The starting design is a nanobody that lays its three CDR loops against the chi subunit of DNA polymerase III from Gammaproteobacteria. Numbering runs sequentially along each chain, without an antibody scheme.

Target: MTRVDFYIHDSLSQLAQNILMCRITEKAWKKNHEVFIRCASEKSVKEMDDLLWGFSAESFVPHQCQGENHAAPVIIGDRLSEAIKSDLLVNLGEDVPTSVSKFQRVIEPTGYDEGSRESARARYKYYQDRGFPIFTHKITLS

Starting nanobody: QVQLQESGGGLVQAGGSLRLSCAASGSTSDFILMGWYRQAPGKQREFVAISANVRTDYAGSVKGRFTISRDNAKNTVYLQMNSLEPEDTAVYYCNVLSDLRLYWGQGTQVTVSA

Predicted structure:
Amino acid sequence: MTRVDFYIHDSLSQLAQNILMCRITEKAWKKNHEVFIRCASEKSVKEMDDLLWGFSAESFVPHQCQGENHAAPVIIGDRLSEAIKSDLLVNLGEDVPTSVSKFQRVIEPTGYDEGSRESARARYKYYQDRGFPIFTHKITLS
Amino acid sequence: QVQLQESGGGLVQAGGSLRLSCAASGSTSDFILMGWYRQAPGKQREFVAISANVRTDYAGSVKGRFTISRDNAKNTVYLQMNSLEPEDTAVYYCNVLSDLRLYWGQGTQVTVSA
């Protein structure tokens, strides 16, 4: 049964949100999960690849871009295919992929601007309407 | 947990400069993102600058005038503010992302007189 985890913030920029996703990916990898990071476009794949290499001086997450031999525990791509065997999805796309239920866990950002927040609300409703267990994680301390 | 100590605010005339500092300490030392936000009277808190390892980013309104830097040995982030304008008047908050938690300082007042 696929678990959905939304990470809620109220003020992060796009870069800050993506860095948060890099940290979540690292923690999952260190717990022996295999991760697919799904981006909205090929351009976003390259940007996320560069970011994952450089987001932390103390961390080197082994990863590769989709379309190569998939030997790394973390794969970054813009489309889900049968070659992707990851157990955890980080969804940076605008929609929910139709094969989302093949993953054990899905990580969802809440968005950084009006458009991405609208998309995140639509994805939340998609999961809710289909009975996925949803957990929310507020990252800002009050 | 994490404690943030901001300093360097004050009153300055337009065209002047200030340097803000924010020291982070606590039970964790993995501060992968450190940044600055500001809140002017009657406005919502807005992004100013962030620093993560090899990446920095700035709000458009401050780019070229403000420079963020950090000293990882001291877990301290700095904001050098040059060519200050009255519109930069605000309470400036530092923040850090540590262990999937976003921590905020209490803020330091910056006032730019015409």

CDR1 and CDR3 flank the target helix carrying I19, L20, R23 and K27, while CDR2 reaches target residues G54 to A57. CDR3 also pairs its backbone with the target's tail at I139 and L141. All structures here are predicted, and each mutation's effect is inferred from computation rather than measured. Every variant is built on and compared with the template, the best design so far.

## Variant 1

L102→S and Y103→V alter CDR3, where L102 packs against target L12 and I139 and hydrogen-bonds to the tail's backbone, and Y103 touches target L141. The variant is expected to be a weaker binder. It has no reliable pose, possibly because both smaller side chains offer less hydrophobic surface.

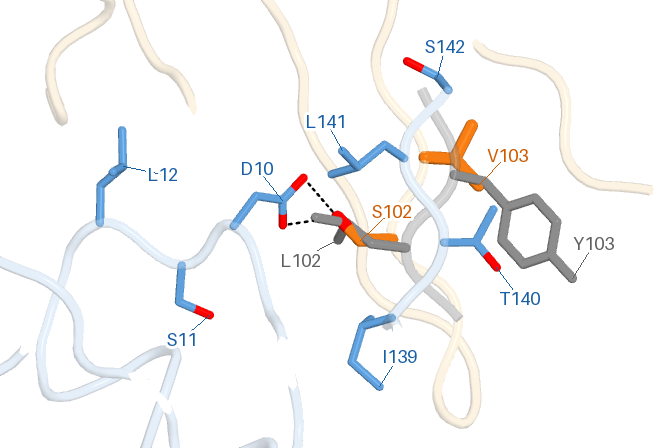
L102→S and Y103→V near target L12, I139 and L141, with old side chains gray, new ones orange and target residues blue. The close-ups each come from a single predicted structure, whose polar contacts are dashed; some don't hold up in repeat predictions, and the text doesn't count them.

## Variant 2

L100→I changes a CDR3 residue lying against target R23, I24 and K27, and Y103→E replaces the ring beside target L141. Expected binding stays about the same, so the template stands. I100 shifts to target L20 and E103 still touches L141, suggesting that this contact needs no ring.

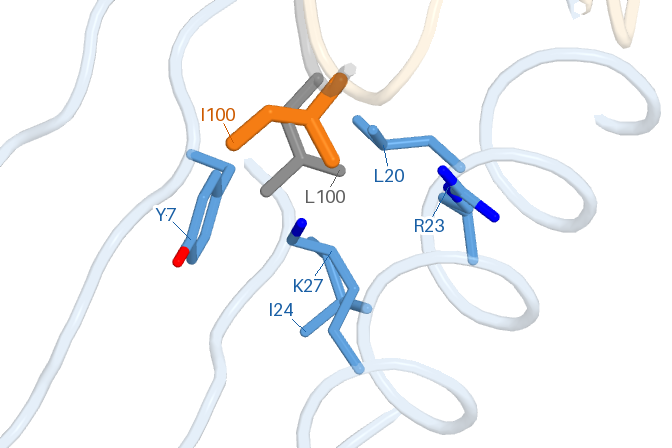
L100→I near target L20, R23, I24 and K27.

## Variant 3

L33→Y enlarges a CDR1 residue resting on target A16 and I19, while D99→N neutralizes CDR3's salt-bridge partner for target K27. A weaker binder is expected. No pose is placed with confidence; crowding at the helix or the missing charge could be responsible.

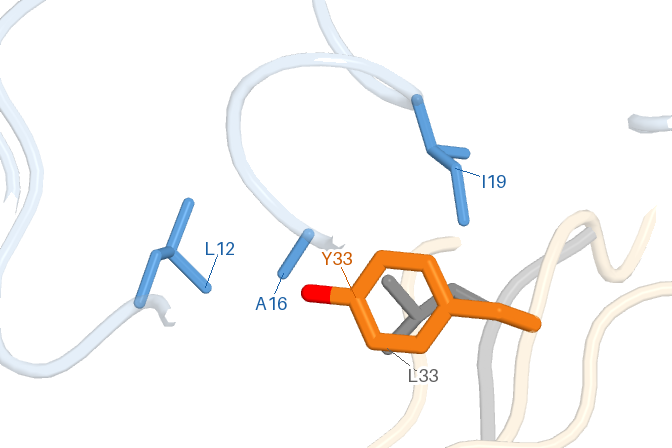
L33→Y near target L12, A16 and I19.

## Variant 4

N53→R changes a CDR2 residue that hydrogen-bonds to target G54's backbone and touches target S56 and A57. L102→F puts a ring beside target L12 and I139. This variant is expected to be a stronger binder and becomes the template. R53 retains the old contacts, while F102 keeps the backbone pairing and trades target L12 for H9. Framework F47 and W104 gain target L12 and T140, respectively. The ring may fill its space better, though either mutation could account for the gain.

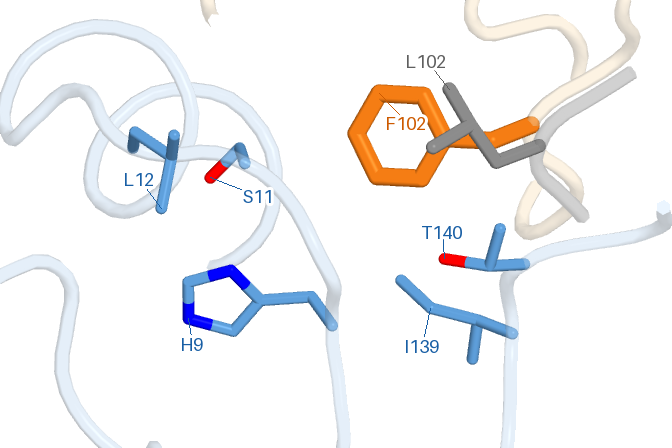
L102→F near target H9, L12 and I139.

## Variant 5

L100→K places a positive charge where leucine meets target R23, I24 and K27, and F102→S removes the ring against target H9 and I139. The expectation is a much weaker binder. The pose becomes uncertain, as it did with S102 before, and lysine may add charge repulsion.

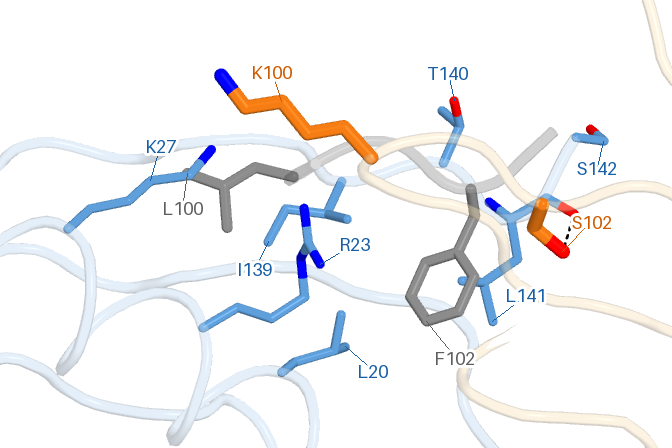
F102→S and L100→K near target R23, K27 and I139.

## Variant 6

R101→L replaces an arginine touching target L141, and F102→V shrinks its neighbor against target H9 and I139. Together they are expected to give a weaker binder. L101 adds target I139, and V102 keeps the backbone bonds but exchanges target H9 for L12. Binder A52 loses target I19. Backbone pairing may need a larger side chain's support.

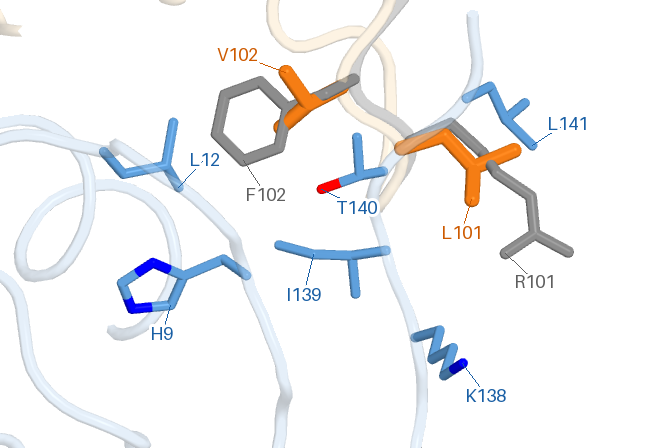
F102→V and R101→L near target H9, I139 and L141.

## Variant 7

L33→W brings a bulky ring to target A16 and I19, and L100→M lengthens the side chain against target R23, I24 and K27. This is expected to be a far weaker binder. No dependable pose emerges, echoing Y33 and hinting that position 33 lacks room for rings.

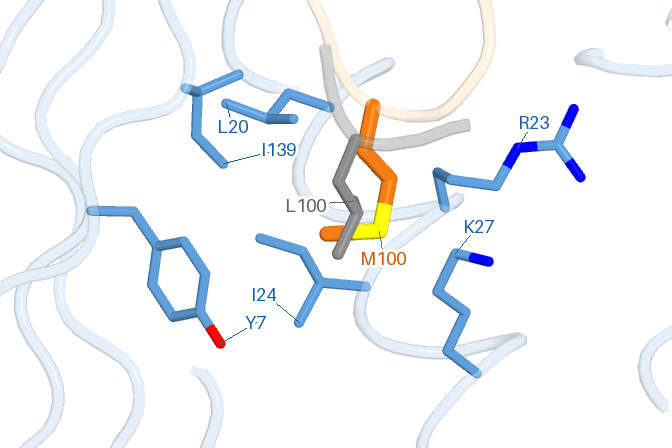
L100→M near target L20, R23, I24 and K27.

## Variant 8

L33→A trims the side chain on target A16 and I19, and L100→I again changes the one on target R23, I24 and K27. The result is expected to be a much stronger binder and is the new template. A33 touches only target I19, and I100 meets target L20 and K27. Binder D99 takes over the salt bridge to target R23 from D30. Binder L97 gains target I19 and Y37 bonds to target S13's backbone, although F47 and W104 lose their recent gains. Since I100 appeared earlier without benefit, alanine plausibly lets the helix settle closer, but neither mutation is tested alone.

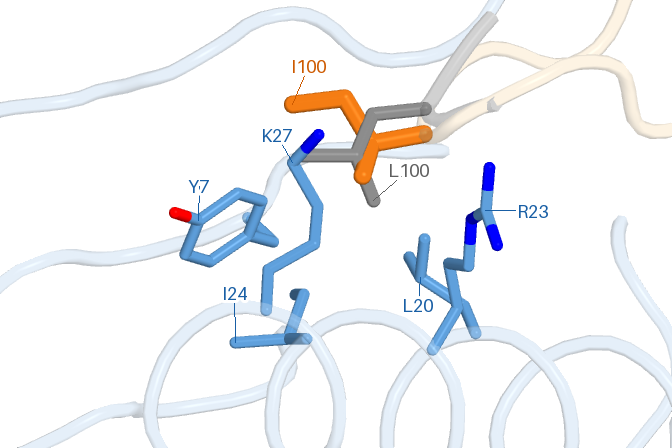
L100→I near target Y7, L20, R23 and K27.

## Variant 9

In CDR2, I50→H alters the packing on target L15 and A16, and R53→L replaces the hydrogen-bond donor to target G54. The pair is expected to make a weaker binder. H50 loses target L15, and L53 still packs but cannot supply that bond. Either loss may outweigh binder D30's restored bridge to target R23.

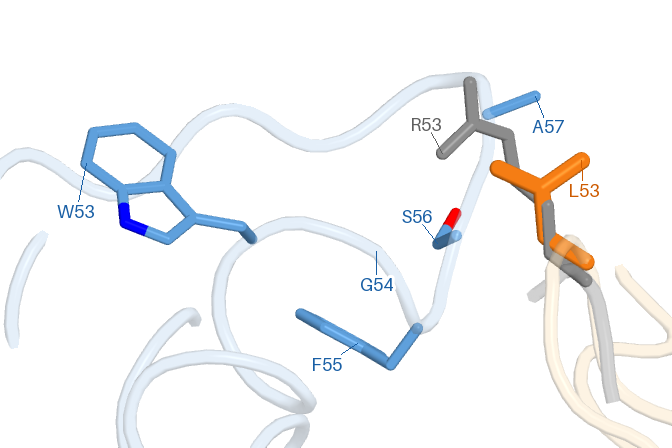
R53→L near target G54, S56 and A57.

## Variant 10

R53→D reverses the charge beside target G54, and I100→P puts proline against target L20 and K27. A far weaker binder is expected, and the pose is unresolved. Aspartate's side chain cannot donate a hydrogen bond, and proline may distort CDR3.

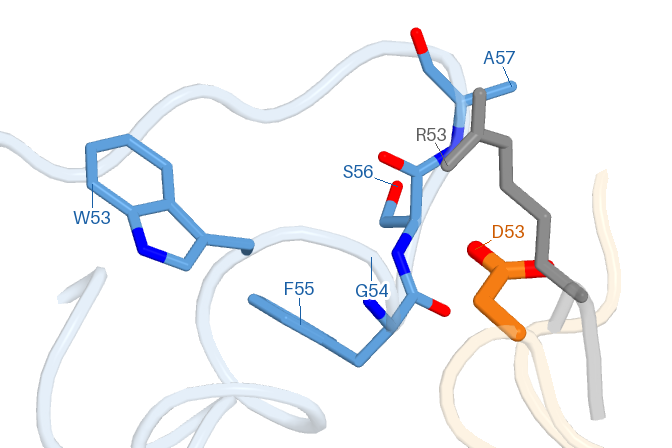
R53→D, laid onto the template's pose, near target G54, S56 and A57.

## Variant 11

I32→V shortens a CDR1 residue on target R23 and F55, and V54→A shortens a CDR2 residue on target G54. This variant is expected to be a weaker binder. V32 trades target R23 for I19, A54 has no stable contact, and target R23's salt bridge passes from binder D99 to D30. Thinner packing is a likely cause.

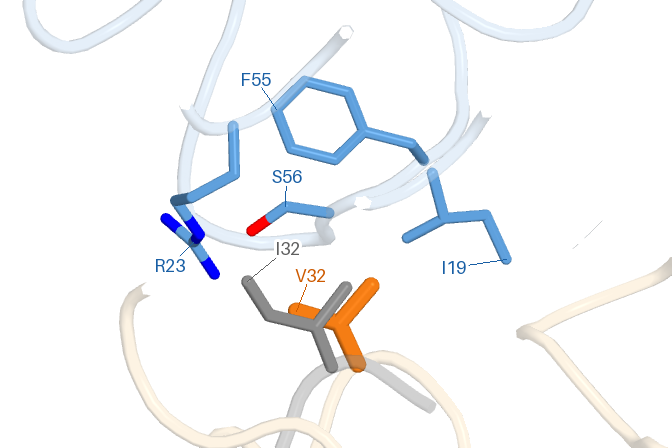
I32→V near target I19, R23 and F55.

## Variant 12

A33→L restores leucine beside target I19, while D99→T removes the acid bridging target R23 and K27. The outcome is expected to be a much weaker binder. L33 regains target A16, but T99 manages only a backbone hydrogen bond to target R23, which binder D30 now bridges. Added bulk and lost charge may both contribute.

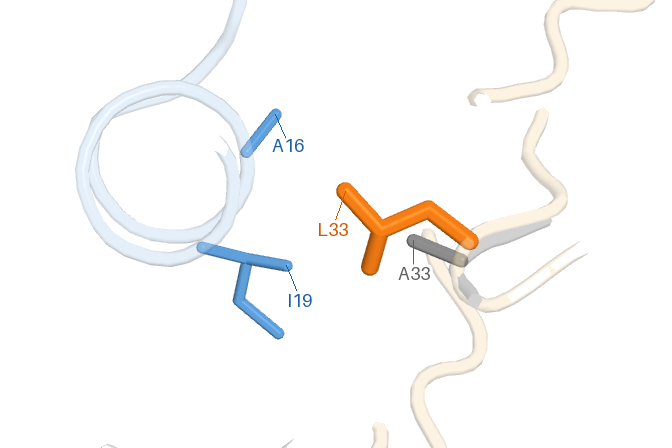
A33→L near target A16 and I19.

## Variant 13

I100→R changes the contact with target L20 and K27. R101→S shortens a residue that now bonds to target K138's backbone and touches target L141. Here a weaker binder is expected. R100 leaves target L20 for I24 while staying beside K27, S101 loses the hydrogen bond, and binder D30 replaces D99 at target R23. As with lysine, positive charge at 100 may suit this basic patch poorly.

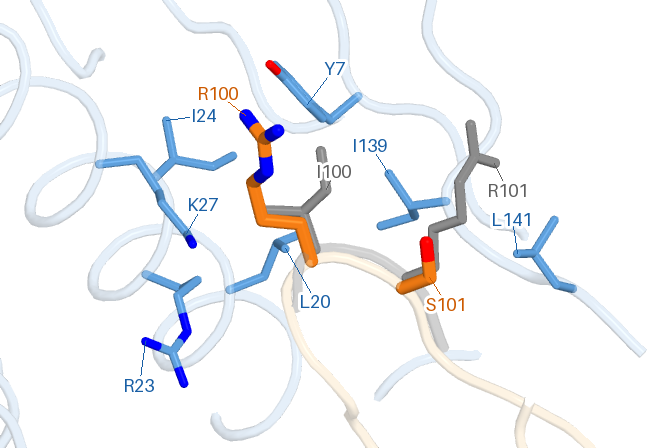
I100→R and R101→S near target L20, K27 and L141.

## Variant 14

L97→D and Y103→D put acids where CDR3 touches target I19 and L20, and target L141, respectively. The variant is expected to be a far weaker binder. It has no trustworthy pose. Because glutamate appeared tolerable at 103, burying a charge at 97 is the likelier problem.

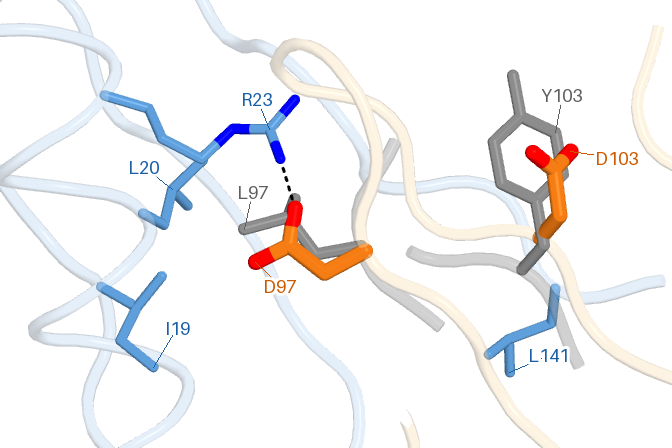
L97→D and Y103→D near target I19, L20 and L141.

## Variant 15

I32→L reshapes the side chain on target R23 and F55, and D57→E lengthens a CDR2 acid that only grazes target L15. This is expected to be a stronger binder and becomes the template. L32 adds target I19 and S56, while E57 packs on target L15 and hydrogen-bonds to S13. Binder D30 regains target R23 and Y37 switches its bond to target S11, though A33 loses target I19. Better reach at either position may explain the gain.

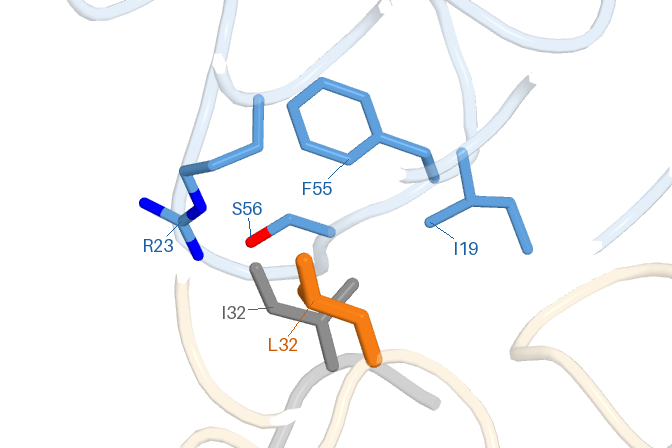
I32→L near target I19, R23, F55 and S56.

## The resulting design

The best design carries I32→L, L33→A, N53→R, D57→E, L100→I and L102→F. Its interface is confidently modelled, and it is expected to be a much stronger binder than the start.

Final nanobody: QVQLQESGGGLVQAGGSLRLSCAASGSTSDFLAMGWYRQAPGKQREFVAISARVRTEYAGSVKGRFTISRDNAKNTVYLQMNSLEPEDTAVYYCNVLSDIRFYWGQGTQVTVSA

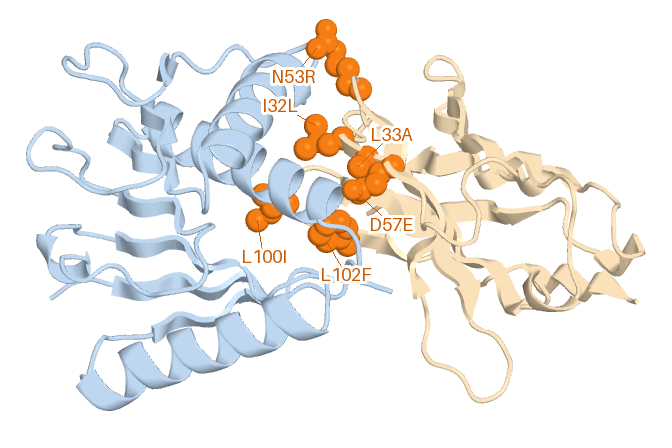
The final complex, with the target pale blue, the binder pale orange and changed side chains as orange spheres.

Because the mutations come in pairs, individual preferences remain inferences. The predictions favor aliphatic side chains at binder positions 32, 50, 97 and 100 along the target helix from L15 to K27, with a small residue at 33. They favor acids at 99 and 30 facing the helix's basic residues, a hydrogen-bond donor at 53 for target G54, and glutamate at 57 reaching target S13. At the target's tail, they favor a large hydrophobic residue at 102, backed by backbone pairing with I139 and L141. They disfavor rings at 33, small residues at 102, charge at 97, positive charge or proline at 100, and loss of the acid at 99.